Side-chain replacements in a minibinder against bacterial peptidoglycan-associated protein

Target, peptidoglycan-associated protein: MKQEEGMKPAQPGAPVETAATSTEAGGSFVVNLDRIYFDFDKFDITAPSRETLAKDAGIIKANPGVKVVIEGHCDERGTSEYNLALGERRASAAKKYLVSLGVDESRLYTISYGEEKPADAGHNEAAWAKNRRVQYSQE

Starting binder: DDDDDEERERKKFLKKMRAQLKYMRRALKEVRNDPSYLRIIKKHAKKTLKRFKERFNERFGGDKGDGARIRFYFDDDEWYVYVEN

All structures and binding outcomes described here are computed predictions, not measurements.

1. The variant p.Lys16Ile + p.Tyr37Arg alters both binder helices. Lys16, in helix 1, rests against target Ser80. Tyr37, in helix 2, packs against target Lys67, Val69, Leu108 and Tyr109 and hydrogen-bonds to the backbone from Ser106 to Leu108. Benchmarked against the starting binder, the variant ranks far lower for predicted binding, and the start remains the working design. No reliable pose emerges. Losing the well-connected ring is a plausible cause, although the replacements cannot be separated.

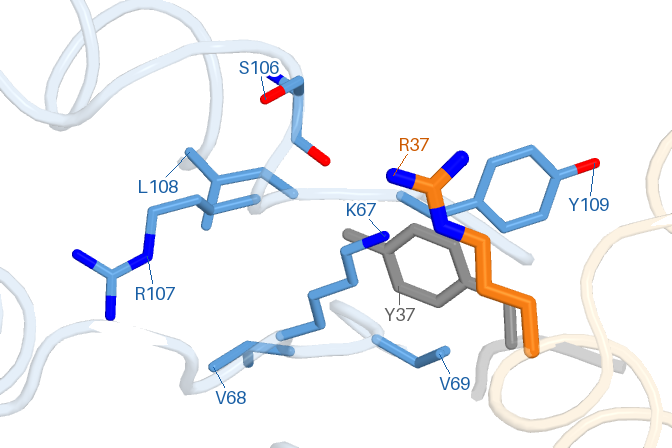
p.Tyr37Arg near target Lys67, Val69 and Tyr109, with the old side chain gray, the new one orange and target residues blue. In every panel, a dashed line is a polar contact in that particular model; a bond that most other predictions lack is treated as absent in the text.

2. The replacement p.Arg55Leu removes a helix 2 arginine that forms a salt bridge with target Glu116. If the binder takes it on, engagement will likely be impaired, so Arg55 stays. The binder's placement becomes uncertain, presumably because leucine offers the carboxylate neither charge nor hydrogen bonds.

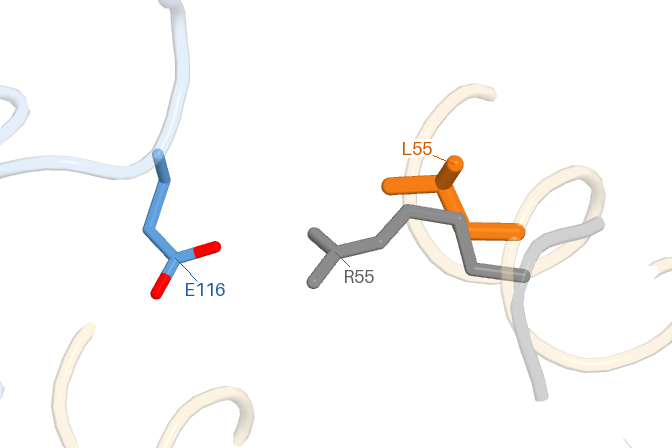
p.Arg55Leu beside target Glu116.

3. In p.Ser36Ala + p.Tyr37Gln, the binder exchanges Tyr37 and the adjacent serine, which hydrogen-bonds to target Glu139. The computed binding call is a large loss, and neither replacement is kept. No dependable pose is found. Alanine lacks the hydroxyl and glutamine the broad aromatic face, so either may contribute.

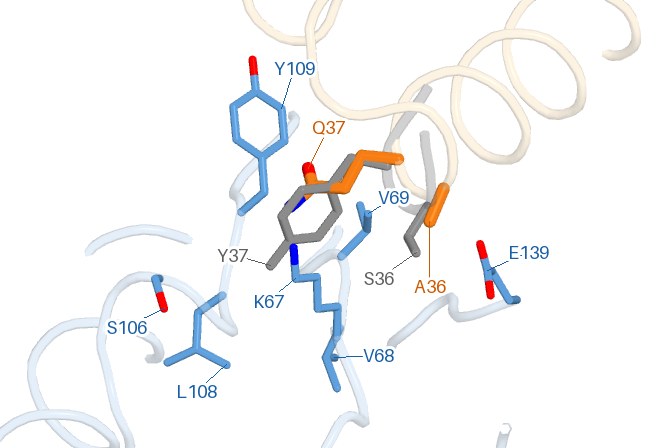
p.Ser36Ala + p.Tyr37Gln near target Lys67, Tyr109 and Glu139.

4. The replacement p.Glu54Arg reverses the charge of a helix 2 residue with no stable target contact. Under it, the interface is predicted to become stronger, and the variant becomes the working design. Arg54 makes no lasting contact either, but binder Met24 now packs against target Tyr113. The effect may be indirect, perhaps electrostatic, since neighboring Arg55 faces target Glu116.

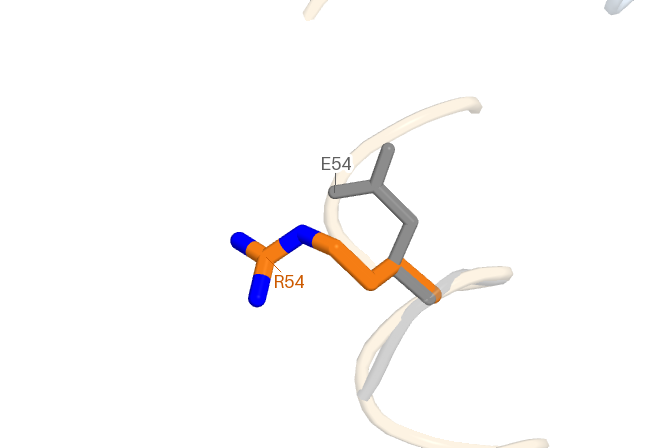
p.Glu54Arg, with no target residue close enough to be drawn.

5. The variant p.Tyr37Glu + p.Lys50Asn replaces the binder's tyrosine at the target's Lys67 and Tyr109 patch, along with a helix 2 lysine that grazes target Glu17. Next to the working design, it is predicted to bind far worse and is discarded. Its pose is unresolved. Because Lys50 makes so little contact, trading an aromatic ring for a carboxylate is the likelier cause.

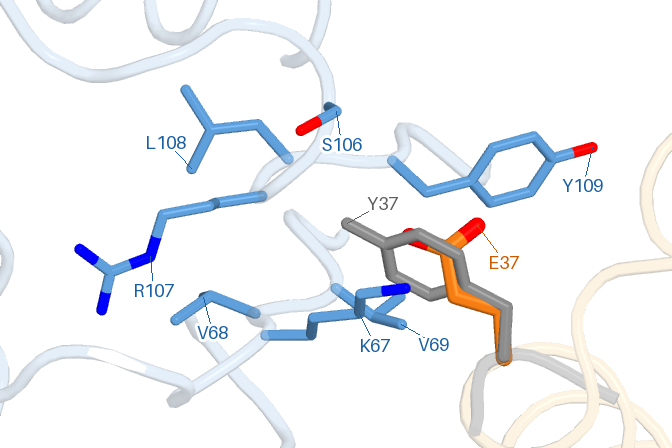
p.Tyr37Glu near target Lys67, Val69 and Tyr109.

6. Both replacements in p.Tyr23Arg + p.Val31Tyr fall in helix 1. Tyr23 lies against target Leu84, Ile111 and Ser112 and hydrogen-bonds to Glu88 and the Ser112 backbone, while Val31 touches target Tyr109. Predicted affinity decreases sharply, and the variant is dropped. No credible complex results. Arginine may fit the tyrosine's site poorly, or the added bulk at position 31 may crowd the target.

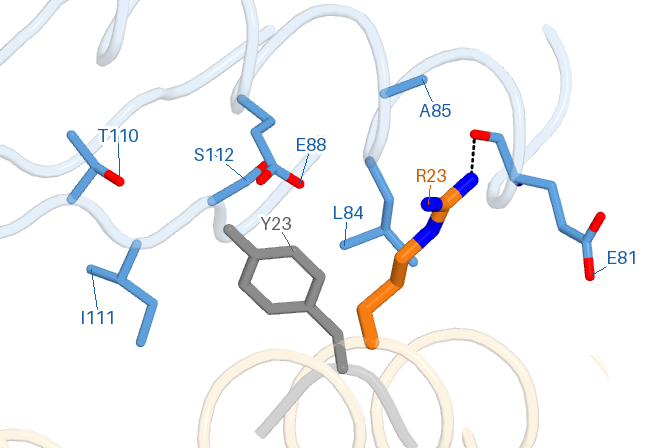
p.Tyr23Arg near target Leu84, Glu88, Ile111 and Ser112.

7. The replacement p.Arg51Phe affects a helix 2 arginine that only brushes target Glu116 and Lys117. Against the working design, it ranks far lower for predicted binding, so Arg51 is retained. Phe51 skims Glu116, the pose moves, and binder Met24 leaves target Tyr113. Such light contacts explain little, although a hydrophobic ring may suit this charged loop poorly.

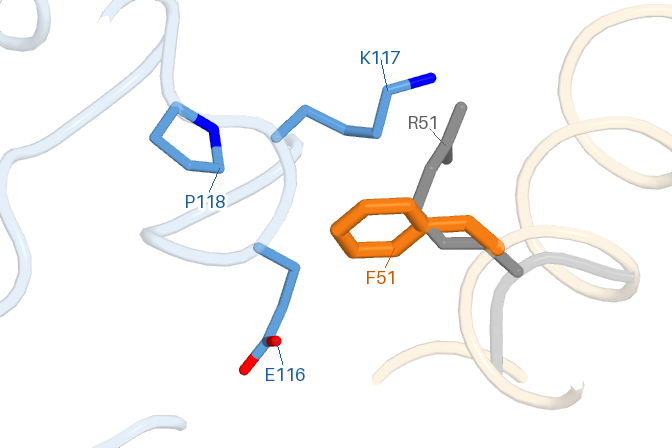
p.Arg51Phe beside target Glu116 and Lys117.

8. The replacement p.Glu84Thr lies in the binder's second strand, where the glutamate marginally contacts target Lys2. With it, engagement will likely be preserved, and the working design is unchanged. The pose shifts and Thr84 has no persistent contact, suggesting a peripheral position.

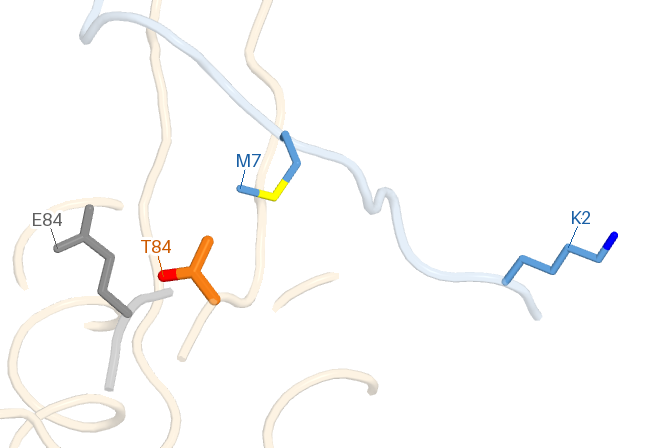
p.Glu84Thr near target Lys2 and Met7.

9. In p.Ile40Phe + p.Tyr73Phe, the helix 2 isoleucine packs against target Val69, Gln138 and Glu139, and the strand 1 tyrosine grazes target Gln11. The computed call is a large loss, and the pair is rejected. Phe40 keeps Val69 and Glu139, while Phe73 has no steady partner. In the shifted pose, binder Arg51 reaches target Lys117, but binder Met24, Glu30 and Asp34 lose target Tyr113, Tyr109 and Lys67, respectively. The larger ring at position 40 may displace the helices.

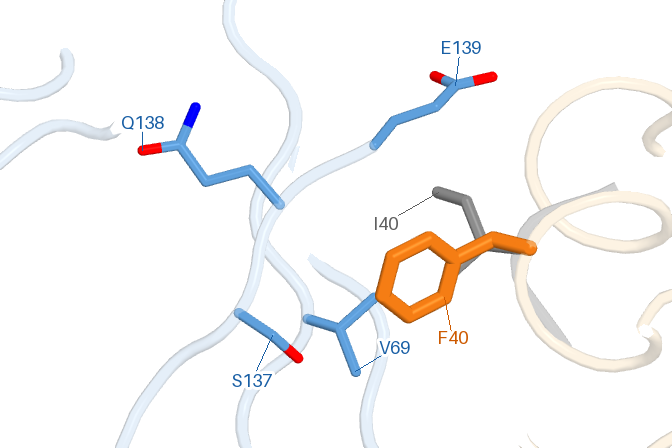
p.Ile40Phe near target Val69, Gln138 and Glu139.

10. The variant p.Lys16Glu + p.Gln20Asn changes helix 1 where Lys16 meets target Ser80 and Gln20 lies against target Tyr113 and Glu116. The interface is predicted to become much weaker, so both original residues stay. No pose can be trusted. Glutamate may be repelled by the target's acidic Glu115 and Glu116, and the shorter asparagine may fall short of its partners.

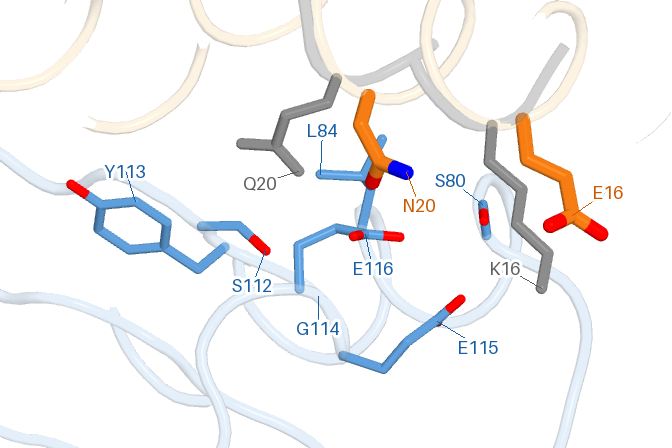
p.Lys16Glu + p.Gln20Asn near target Ser80, Tyr113, Glu115 and Glu116.

11. With p.Tyr23Leu + p.Arg55Asn, the binder exchanges the tyrosine bonded to target Glu88 and Ser112 and the arginine paired with target Glu116. The variant is expected to bind far worse than the working design and is set aside. Leu23 touches only Ser112, and Asn55 has no stable contact. Binder His44 gains target Glu71 as the pose moves, which apparently cannot offset the lost packing and polar bonds.

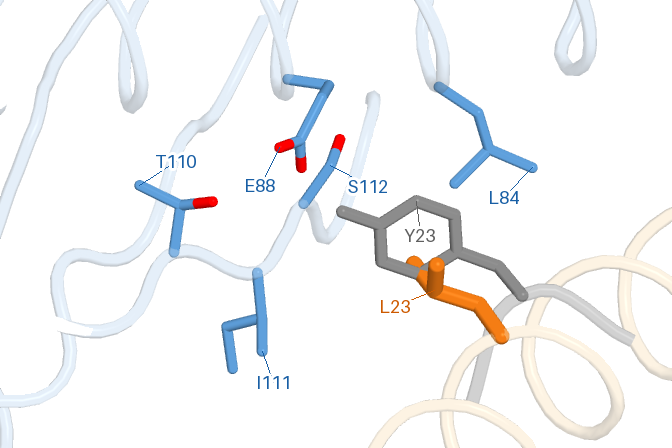
p.Tyr23Leu near target Leu84, Glu88 and Ser112.

12. The variant p.Arg39Phe + p.Glu84Lys replaces a helix 2 arginine salt-bridged to target Glu139 and the strand glutamate near target Lys2. Predicted affinity decreases, and neither replacement is adopted. Both new residues lack steady contacts, the pose shifts, and binder Met24 loses target Tyr113. Since position 84 tolerates threonine, the broken salt bridge is the more probable cause.

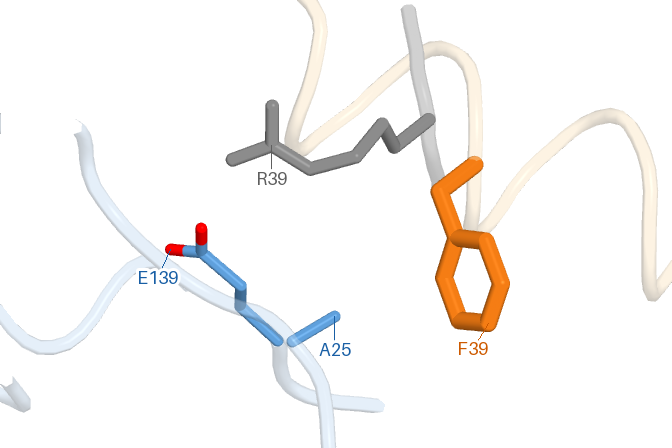
p.Arg39Phe near target Ala25 and Glu139.

13. The variant p.Glu7Asp + p.Ile40Ala shortens a helix 1 residue without stable target contacts and the isoleucine against target Val69, Gln138 and Glu139. It ranks far below the working design for predicted binding and is discarded. Asp7 remains unengaged, and Ala40 only brushes target Val69, Tyr109 and Ile111. As the pose moves, binder Tyr23, Met24 and Glu30 lose target Ile111, Tyr113 and Tyr109, respectively. Together with variant 9, this suggests that position 40 needs intermediate bulk.

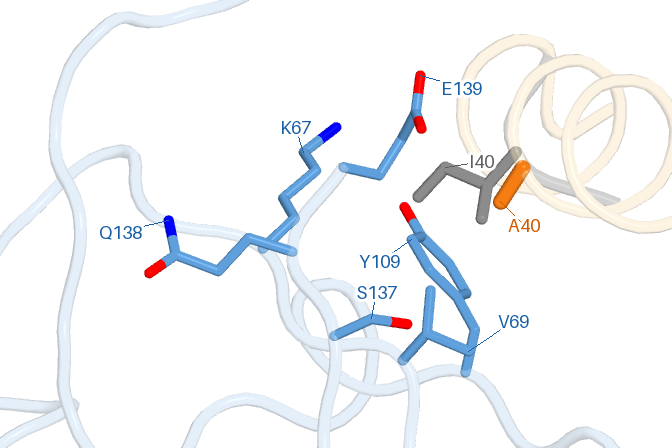
p.Ile40Ala near target Val69, Tyr109 and Glu139.

14. The replacement p.Phe74Tyr adds a hydroxyl to a strand 1 ring that rests on target Val16. If the binder takes it on, engagement will likely be preserved, and it is not carried forward. In a shifted pose, Tyr74 lies against target Lys8, and binder Lys16 gains a salt bridge to target Glu116. The target's N-terminal stretch seems to accommodate either ring.

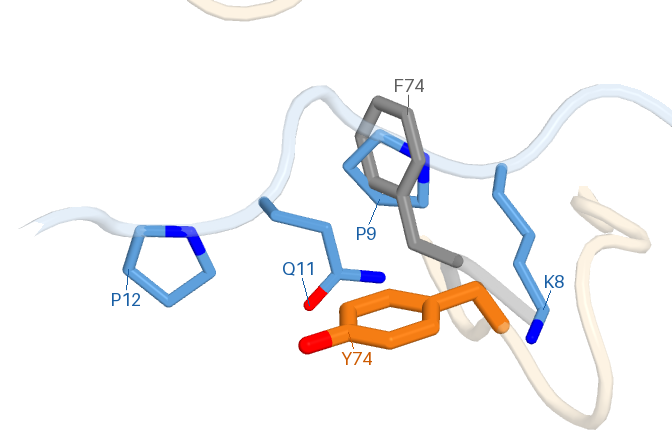
p.Phe74Tyr near target Lys8, Pro9, Gln11 and Pro12.

15. The variant p.Ala19Leu + p.Tyr37Trp enlarges a helix 1 alanine that grazes target Glu81 and Leu84, and the tyrosine on the target's Lys67 and Tyr109 patch. The computed call is a gain, making this the working design. Leu19 packs against target Ser80, Glu81 and Leu84. Trp37 covers target Lys67, Val68, Arg107, Leu108 and Tyr109 and hydrogen-bonds to the Ser106 backbone. The pose adjusts, with binder Ser36 bonding to target Lys67, binder Arg51 meeting target Lys117, and binder His44 taking over target Val69 from Ile40 and Ile41. Either larger side chain could account for the gain through fuller packing.

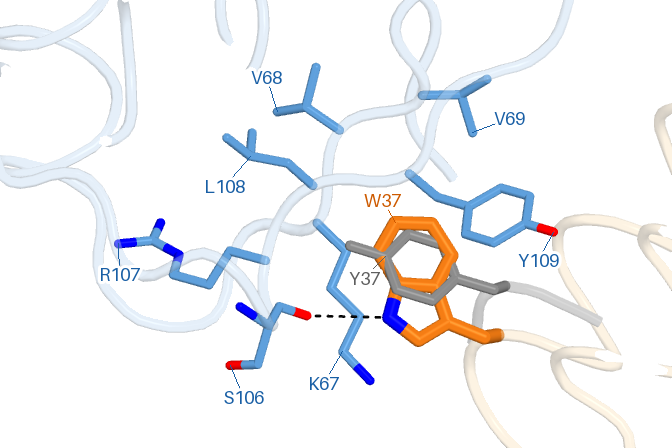
p.Tyr37Trp near target Lys67, Val68, Ser106, Arg107 and Tyr109.

16. In p.Lys16Arg + p.Leu19Ser, the binder's lysine now forms a salt bridge with target Glu115 and touches Glu116, while its leucine lies against target Ser80, Glu81 and Leu84. Under these replacements, the interface is predicted to become stronger, and both enter the working design. Arg16 pairs with Glu116, whereas Ser19 barely reaches the leucine's former partners. The guanidinium group may suit the acidic loop, and leucine's packing appears dispensable, though neither replacement is tested alone.

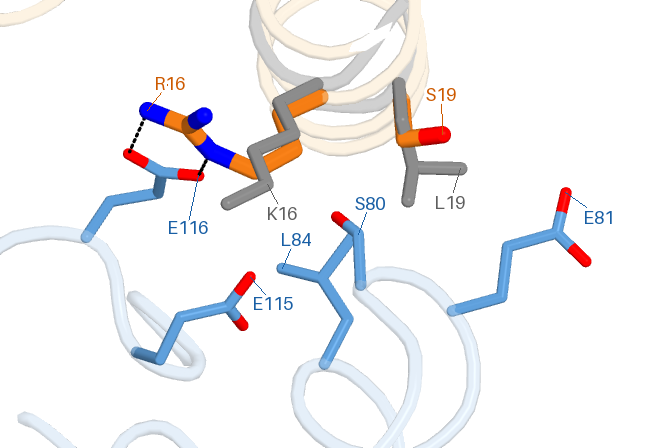
p.Lys16Arg + p.Leu19Ser near target Ser80, Glu81, Leu84, Glu115 and Glu116.

17. The variant p.Trp37Glu + p.Arg51Tyr replaces the binder's tryptophan on the Lys67 and Tyr109 patch and an arginine that touches target Lys117 despite their like charges. Next to the working design, it is predicted to bind far worse and is rejected. No convincing pose remains. Both replacements may hurt, given the results with glutamate at 37 in variant 5 and a ring at 51 in variant 7.

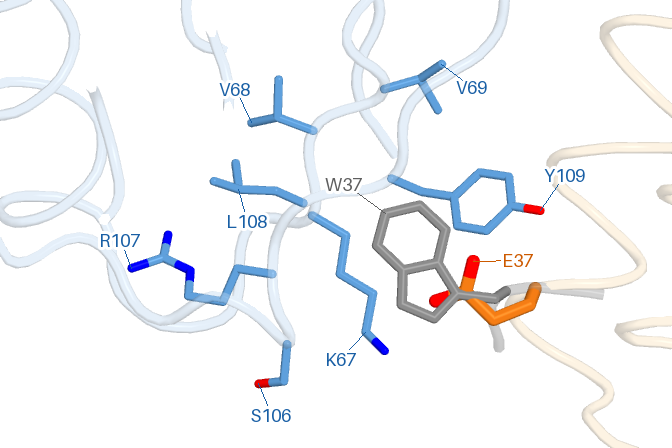
p.Trp37Glu near target Lys67, Arg107 and Tyr109.

18. The replacement p.Met24Phe concerns a helix 1 methionine lying against target Ile111 and Tyr113. Predicted affinity is maintained, and the working design keeps Met24. Phe24 has the same partners, although binder Lys43 no longer packs against target Glu139. This nonpolar surface seems to accept either hydrophobic side chain.

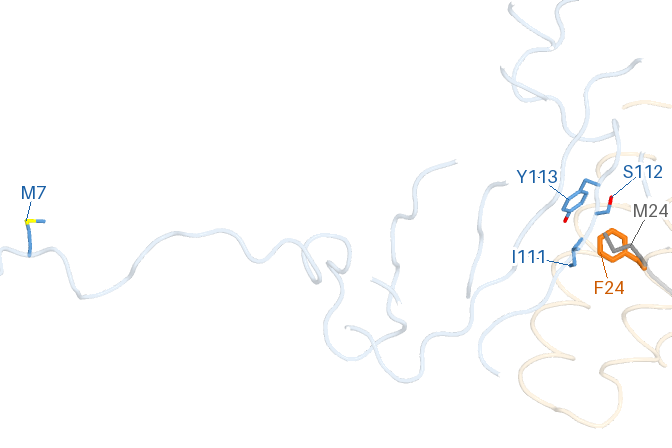
p.Met24Phe near target Ile111 and Tyr113.

The best design overall is variant 16, which carries p.Lys16Arg + p.Ala19Ser + p.Tyr37Trp + p.Glu54Arg relative to the start. It is predicted to bind far better than the starting binder, with a confidently modelled interface.

Final binder: DDDDDEERERKKFLKRMRSQLKYMRRALKEVRNDPSWLRIIKKHAKKTLKRFKRRFNERFGGDKGDGARIRFYFDDDEWYVYVEN

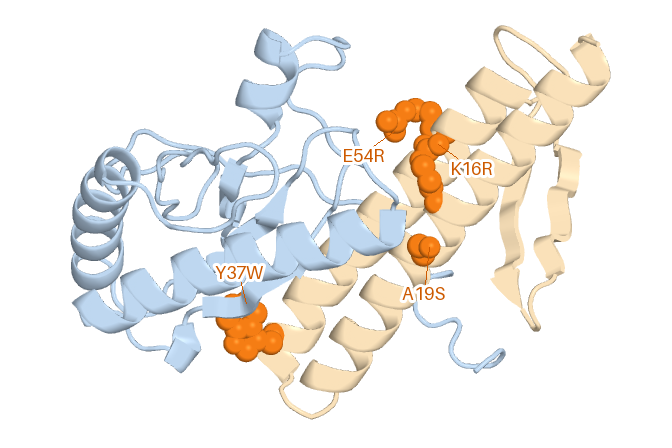
The final complex, with the target pale blue, the binder pale orange and side chains that differ from the start as orange spheres.

The predictions favor a binder whose two helices cover the target's Tyr109 to Tyr113 stretch and the adjoining Lys67 to Val69 segment. Binder position 37 appears to need a large aromatic that can also hydrogen-bond to the target backbone. Tyrosine suits position 23, where it combines packing with bonds to target Glu88 and Ser112. Isoleucine suits position 40, and methionine or phenylalanine position 24. In the final model, binder Val31 and Ile41 add packing on target Tyr109, and binder His44 bonds to target Tyr113 and Ser137.

Around this core, the predictions favor basic side chains: binder Arg16 and Arg55 toward target Glu116, and binder Arg39 and Lys43 toward target Glu139. Arginine is also preferred at binder positions 51 and 54, although contacts do not explain why, while positions 19, 74 and 84 appear more permissive.

The predictions disfavor phenylalanine at 51 and leucine at 55, each tested alone. On the less direct evidence of paired replacements, they also argue against removing the ring at 23 or 37, putting alanine or phenylalanine at 40, and giving up the positive charge at 16 or 39.